# A nanobody against a Pseudomonas CdiI immunity protein

The target was a CdiI immunity protein domain-containing protein from Pseudomonas: MLPTPADIDALIGFLPQLYPNGVPIEAYTFKEPHPWPIYAKVVDDFYEQARKDCWLDIDYRPTADRLVSEPGAIEQASLAQLQSLVTYYVRGERFCDGHWGTMIAKGYVQRLLTRLAQLREAM

The starting binder was a 117-residue nanobody: EVQLVESGGGLVQPGGSLTLSCAASGFSFSAFLMAWYRQAPGKKRELVAFIFANGIKNYMDSVKGRFTISRDNAKNSVYLQMNSLRAEDTAVYYCAARRPSAKDLSWGQGTLVTVSS

Numbering ran sequentially along each chain, without an antibody scheme. All structures and binding effects described here were computed, not measured.

The site joined two stretches of the target. One was a loop rich in rings, including Tyr28, Phe30, Pro35, Trp36 and Pro37. The other ran from Glu93 to Thr102 and placed Phe95 and Cys96 beside the acidic Asp97. Each round altered the current lead, meaning the best design so far, and every substitution was in the binder.

## CDR3 and CDR1 at the target's rings

Round 1 made p.Leu105Val in CDR3, where leucine had rested against target Pro35. When it was introduced into the starting design, predicted binding declined sharply. The variant could not be placed reliably, and the shorter, β-branched valine may have failed to reach the proline.

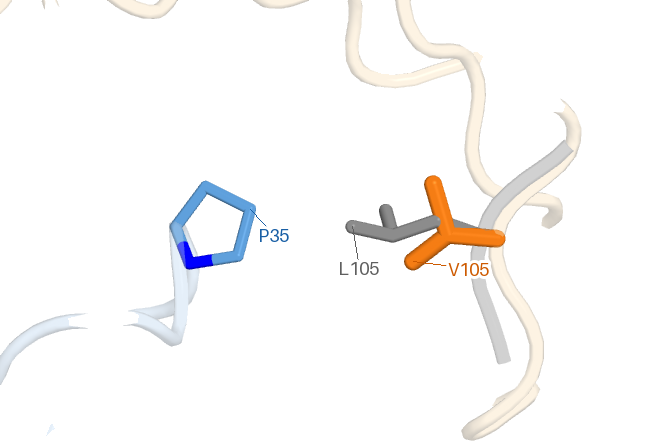
Substitution p.Leu105Val overlaid on the earlier pose, with the old side chain gray, the new one orange and target Pro35 blue. These views use one predicted model apiece and draw its polar contacts as dashes; the text counts only contacts that most of the models share.

Round 2 combined p.Ala31Ile and p.Arg98His. The alanine had grazed target Phe95, while the arginine had lain against Trp36 and formed a salt bridge with Asp97. Together they greatly improved modelled binding, and the variant became the current lead. Ile31 packed on Phe95, and His98 kept Trp36 while hydrogen-bonding to Asp97. Binder Pro100 and Leu105 also reached target Arg94 and Trp36, respectively. Closer packing probably helped, though this round could not divide the credit.

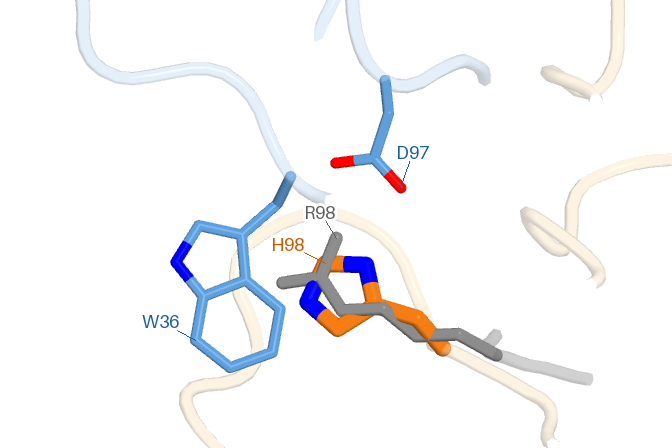
Substitution p.Arg98His beside target Trp36 and Asp97.

## CDR2 and CDR3 across the site

Round 3 paired p.Asn54Thr with p.Asn58Met in CDR2. Asn54 had touched target Cys96 and hydrogen-bonded to Thr102, and Asn58 had met Phe30. For this pair, predicted binding was much lower. No dependable complex emerged, so a lost bond to Thr102 was only a possible cause.

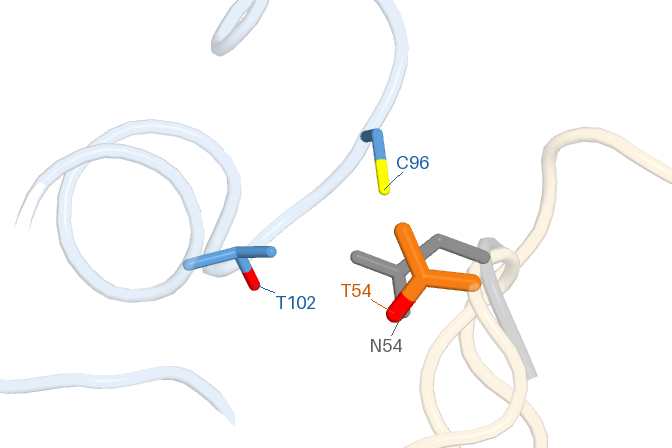
Substitution p.Asn54Thr with target Cys96 and Thr102.

Round 4 introduced p.Phe50Leu, replacing a ring that sat against target Phe30 and Pro35. Carrying it, the binder formed a far weaker modelled interaction than the current lead did. Leucine touched the same residues, so the contacts alone did not explain the loss.

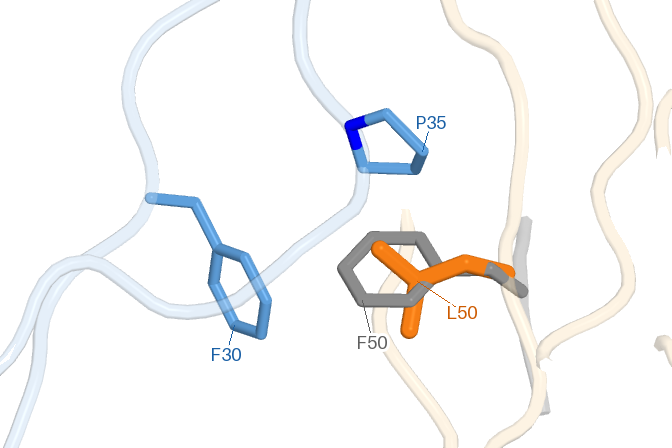
Substitution p.Phe50Leu with target Phe30 and Pro35.

Round 5 joined p.Pro100Leu and p.Ser101Asp. The proline had covered target Arg94, Phe95 and Cys96, and the serine had brushed Glu93 and Asp97. The substitutions severely compromised predicted affinity and left the binding geometry uncertain. Leucine may have disturbed the loop's fit, or aspartate may have been repelled by the target's acids.

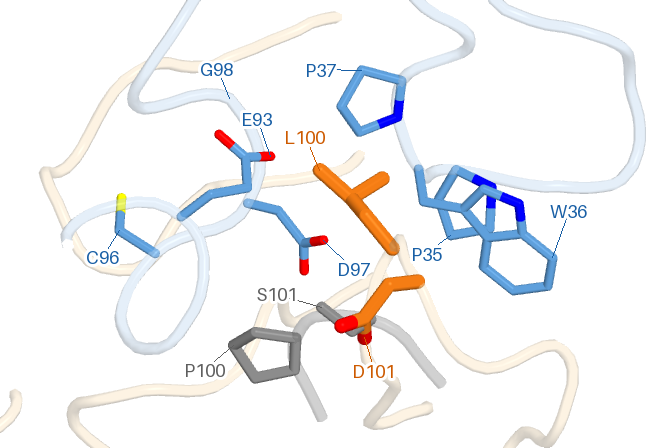
Substitutions p.Pro100Leu and p.Ser101Asp overlaid on the earlier pose near target Trp36, Glu93, Cys96 and Asp97.

Round 6 made p.Asn54Glu, changing the amide that met target Cys96 and Thr102. When it entered the current lead, computed binding declined steeply. There was no trustworthy structure to inspect, but a longer, charged side chain plausibly could not reproduce the asparagine's fit and hydrogen bond.

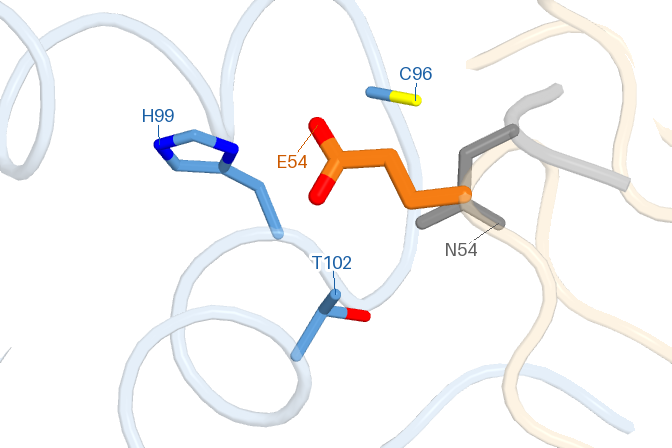
Substitution p.Asn54Glu near target Cys96, His99 and Thr102.

Round 7 tested p.Asn58His, where asparagine had leaned on target Phe30. In this binder, the substitution improved predicted binding and was carried forward. His58 kept Phe30 and both packed against and hydrogen-bonded to target Tyr28. An imidazole likely suited this aromatic edge because it offered a flat face along with polar nitrogens.

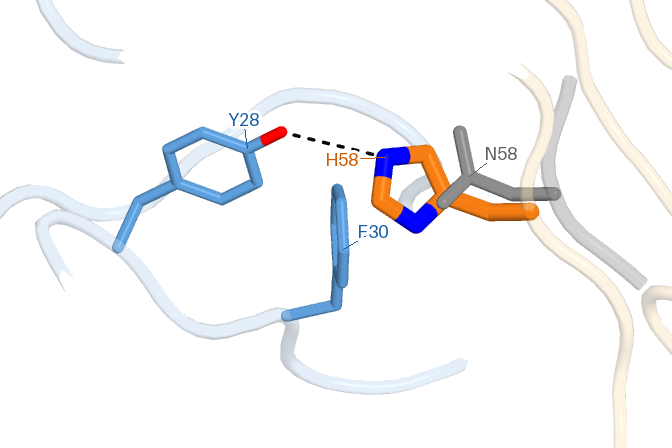
Substitution p.Asn58His beside target Tyr28 and Phe30.

## Around target Trp36 and Asp97

Round 8 combined p.Ile31Leu and p.His98Met. The isoleucine had contacted target Phe95, and the histidine Trp36 and Asp97. For this pair, predicted binding was about steady, and the lead stayed unchanged. Leu31 only skimmed Phe95, and Met98 kept Trp36 without bonding to Asp97, which instead met the backbone of binder Ser101. Gains and losses across the interface may have cancelled.

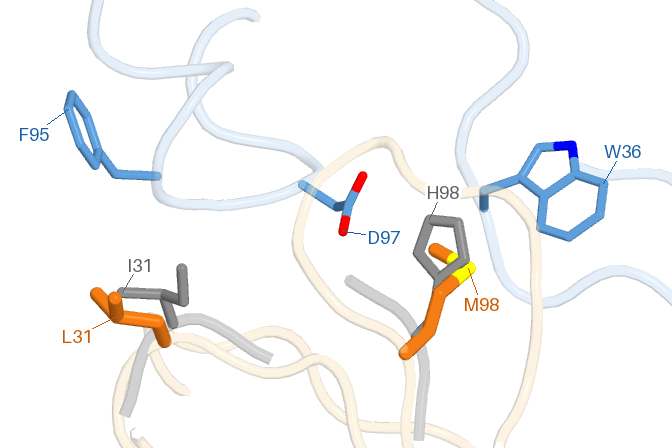
Substitutions p.His98Met and p.Ile31Leu with target Trp36, Phe95 and Asp97.

Round 9 made p.His98Arg, returning the starting residue to the position facing target Trp36 and Asp97. With arginine, the modelled interaction was weaker than the current lead's. The salt bridge returned, but binder Ile31 lost target Phe95 and binder Leu105 lost Trp36. This isolated a benefit of histidine, whose compactness seemingly let its neighbours pack.

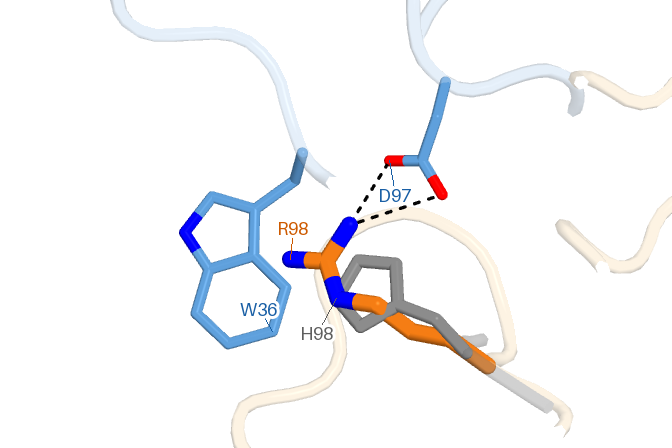
Substitution p.His98Arg with target Trp36 and Asp97.

Round 10 paired p.Ser101Gln with p.Leu105Phe. The serine had lightly touched target Asp97, and the leucine had rested on Pro35 and Trp36. The pair heavily compromised computed affinity. Gln101 reached target Glu93 and Phe105 kept the leucine's partners, but binder His58 lost its hydrogen bond to Tyr28. Added bulk at either position may have shifted the binder.

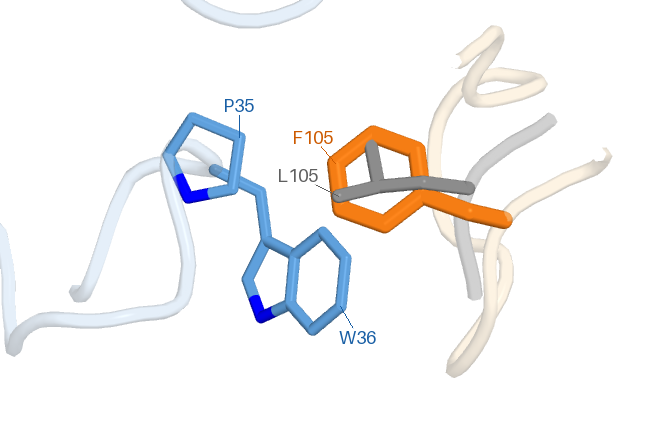
Substitution p.Leu105Phe against target Pro35 and Trp36.

Round 11 brought in p.Arg99Asn and p.Ser101Asp. The arginine had made no lasting target contact, and the serine only a glancing one with Asp97. When both entered the current lead, predicted binding fell markedly. Asn99 likewise had no stable partner and Asp101 just grazed target Arg94, although binder Pro100 gained Asp97. The contacts explained little, but a more negative CDR3 might have been unwelcome near target Glu93 and Asp97.

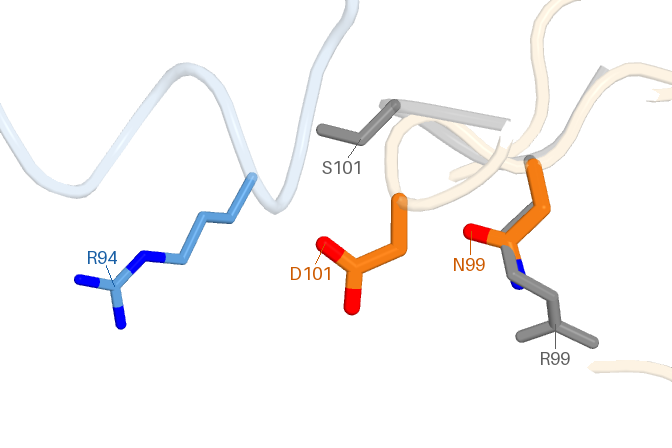
Substitutions p.Ser101Asp and p.Arg99Asn with target Arg94.

## The surface from target Tyr28 to Thr102

Round 12 made p.Phe52Ile, replacing a ring that spanned target Tyr28, Phe30, Pro37, Asp97 and Gly98. In this binder, it greatly impaired modelled binding. Ile52 retained only Asp97, binder Ala53 left target Cys96, and the hydrogen bonds to target Thr102 and Tyr28 disappeared. The broad ring had apparently seated CDR2 across both stretches of the site.

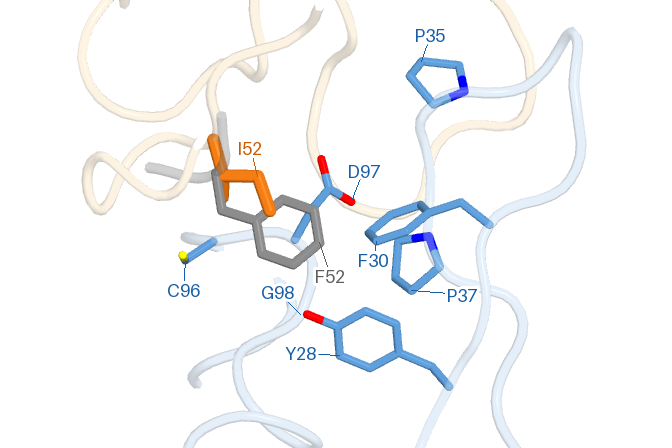
Substitution p.Phe52Ile among target Tyr28, Phe30, Pro37, Asp97 and Gly98.

Round 13 combined p.Leu33Thr and p.Pro100Ala. The leucine had met target Pro35 and Asp97, and the proline Arg94, Phe95 and Cys96. For this variant, expected binding was essentially level, and neither substitution was kept. Thr33 hydrogen-bonded to Asp97, Ala100 held Phe95 and Cys96, and surrounding contacts rearranged. The new bond may have offset lost packing.

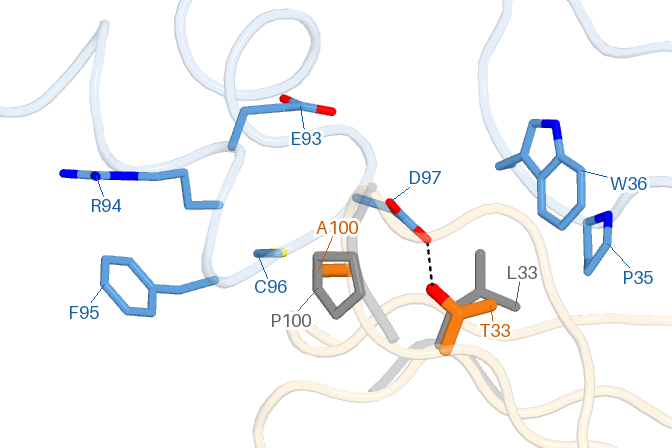
Substitutions p.Pro100Ala and p.Leu33Thr near target Pro35, Arg94, Phe95, Cys96 and Asp97.

Round 14 introduced p.Asn54Phe at the residue that touched target Cys96 and bonded to Thr102. Carrying it, the binder had a much weaker predicted interaction than the current lead. The ring contacted target Cys96, His99 and Thr102 but offered no hydrogen bond, and binder Ile31, Ala53 and Pro100 each lost packing. Like round 6, this suggested a need for a small, neutral amide.

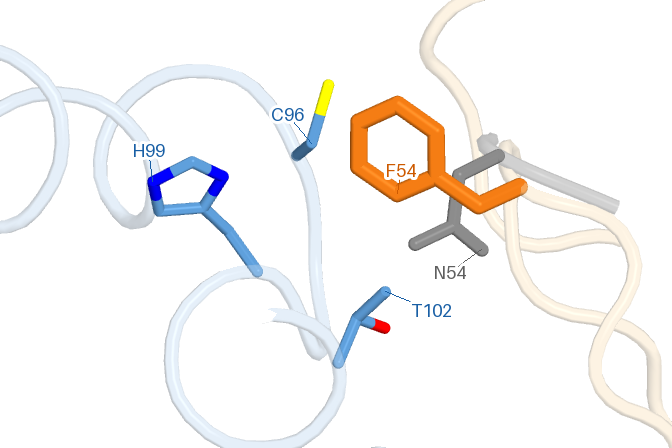
Substitution p.Asn54Phe with target Cys96, His99 and Thr102.

Round 15 tested p.Phe50Asn at the ring lying on target Phe30 and Pro35. The substitution boosted predicted affinity and became part of the current lead. Asn50 hydrogen-bonded to the backbone of Pro35. Binder Leu33 gained target Trp36, and binder Leu47 made a backbone hydrogen bond with target Glu32, which binder Met60 no longer touched. Asparagine seemingly repaid the loss of the ring with a polar bond that the leucine of round 4 could not make.

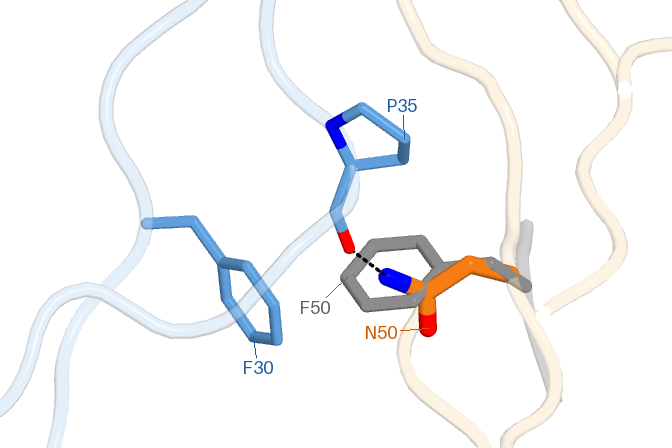
Substitution p.Phe50Asn beside target Phe30 and Pro35.

## CDR3 and CDR1 over target Asp97

Round 16 made p.His98Phe, where histidine had packed on target Trp36 and bonded to Asp97. When it was introduced into the current lead, computed binding dropped sharply. The complex could not be modelled with confidence. A rigid, larger ring with no polar group probably fitted poorly beside the carboxylate.

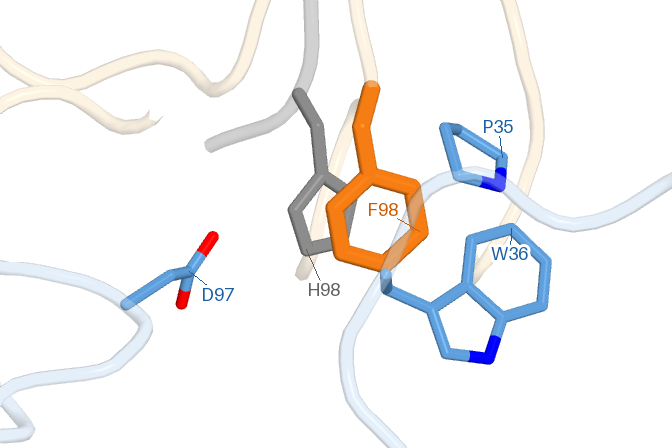
Substitution p.His98Phe near target Pro35, Trp36 and Asp97.

Round 17 tested p.Pro100Gly, at a proline that now lay along target Arg94 through Asp97. In this binder, it strongly impaired predicted binding. Gly100 merely brushed Asp97, and the backbone bond between binder Leu47 and target Glu32 vanished. Since alanine had been tolerated in round 13, albeit with a second substitution, glycine likely removed too much surface or loosened the loop.

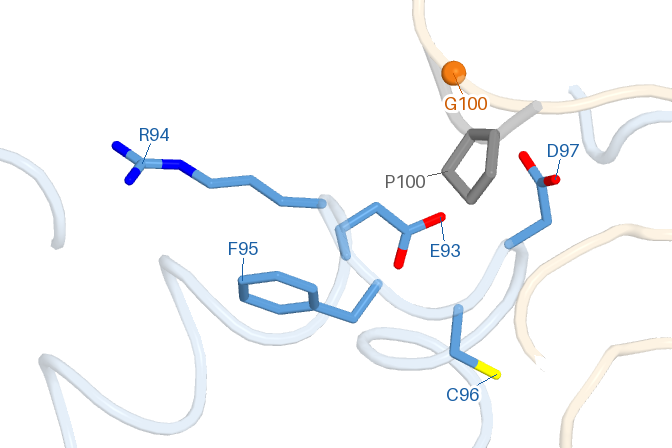
Substitution p.Pro100Gly with target Glu93 through Asp97.

Round 18 introduced p.Leu33Ala, shortening a side chain that reached target Pro35, Trp36 and Asp97. For this substitution, modelled binding was far lower. Ala33 kept only Asp97, and binder Leu47 again lost its bond to Glu32. Alanine presumably supplied neither leucine's reach nor threonine's compensating hydroxyl.

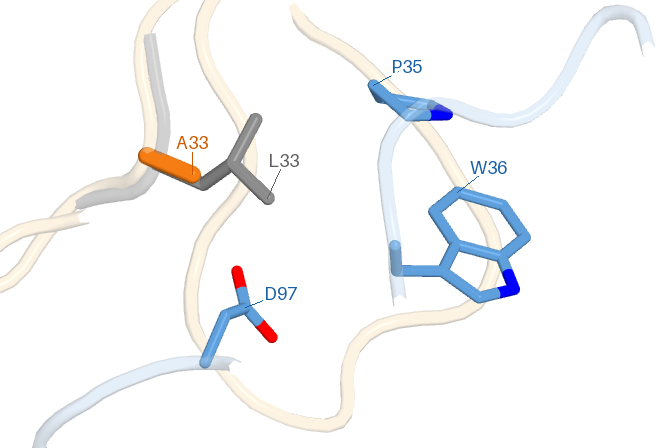
Substitution p.Leu33Ala with target Pro35, Trp36 and Asp97.

Round 19 made p.His98Tyr at the histidine between target Trp36 and Asp97. Carrying tyrosine, the binder formed a weaker predicted interaction than the current lead. Tyr98 touched both residues without the hydrogen bond, while binder Leu105 lost Trp36 and Leu47 lost its bond to Glu32. The larger ring probably placed its hydroxyl poorly and displaced its neighbours.

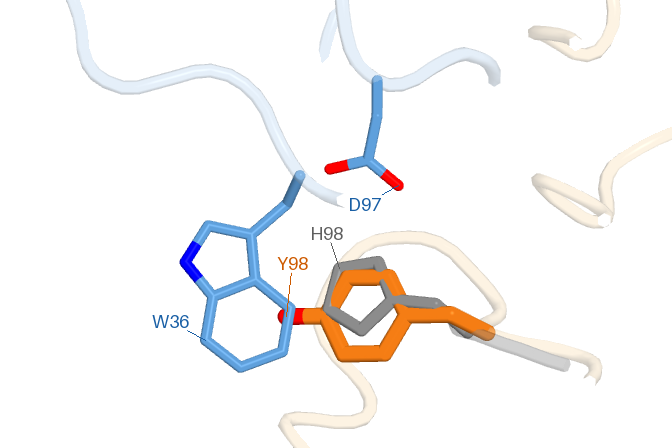
Substitution p.His98Tyr beside target Trp36 and Asp97.

## The whole interface

The best design came from round 15 and carried p.Ala31Ile, p.Phe50Asn, p.Asn58His and p.Arg98His. Its interface was modelled confidently, and its predicted binding far exceeded that of the start.

Its sequence was: EVQLVESGGGLVQPGGSLTLSCAASGFSFSIFLMAWYRQAPGKKRELVANIFANGIKHYMDSVKGRFTISRDNAKNSVYLQMNSLRAEDTAVYYCAAHRPSAKDLSWGQGTLVTVSS

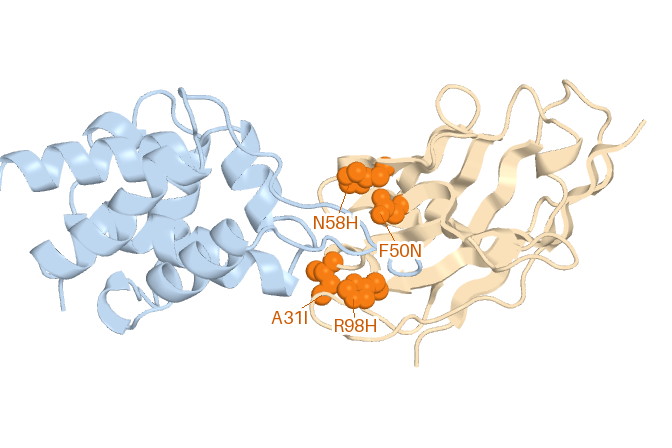
The final complex, with the target pale blue, the binder pale orange and side chains that differ from the start as orange spheres.

The predictions favored a binder that covered both stretches of the site with close nonpolar packing. Binder Phe52 bridged them with an aromatic ring, Leu33 and Leu105 covered target Pro35 and Trp36, and binder Ile31 and Pro100 met target Phe95. Around these, they favored compact hydrogen-bonding side chains: Asn50 for the backbone of target Pro35, Asn54 for Thr102, His58 for Tyr28 and His98 for Asp97. Framework Tyr37 and Leu47 added bonds to target Pro33 and Glu32.

The predictions disfavored trimming binder positions 33, 52, 100 and 105 to alanine, isoleucine, glycine and valine, respectively. They also went against leucine at 50, glutamate or phenylalanine at 54, and arginine or a larger ring at 98. Aspartate at 101 looked unpromising near the target's acids, although it was never tested alone.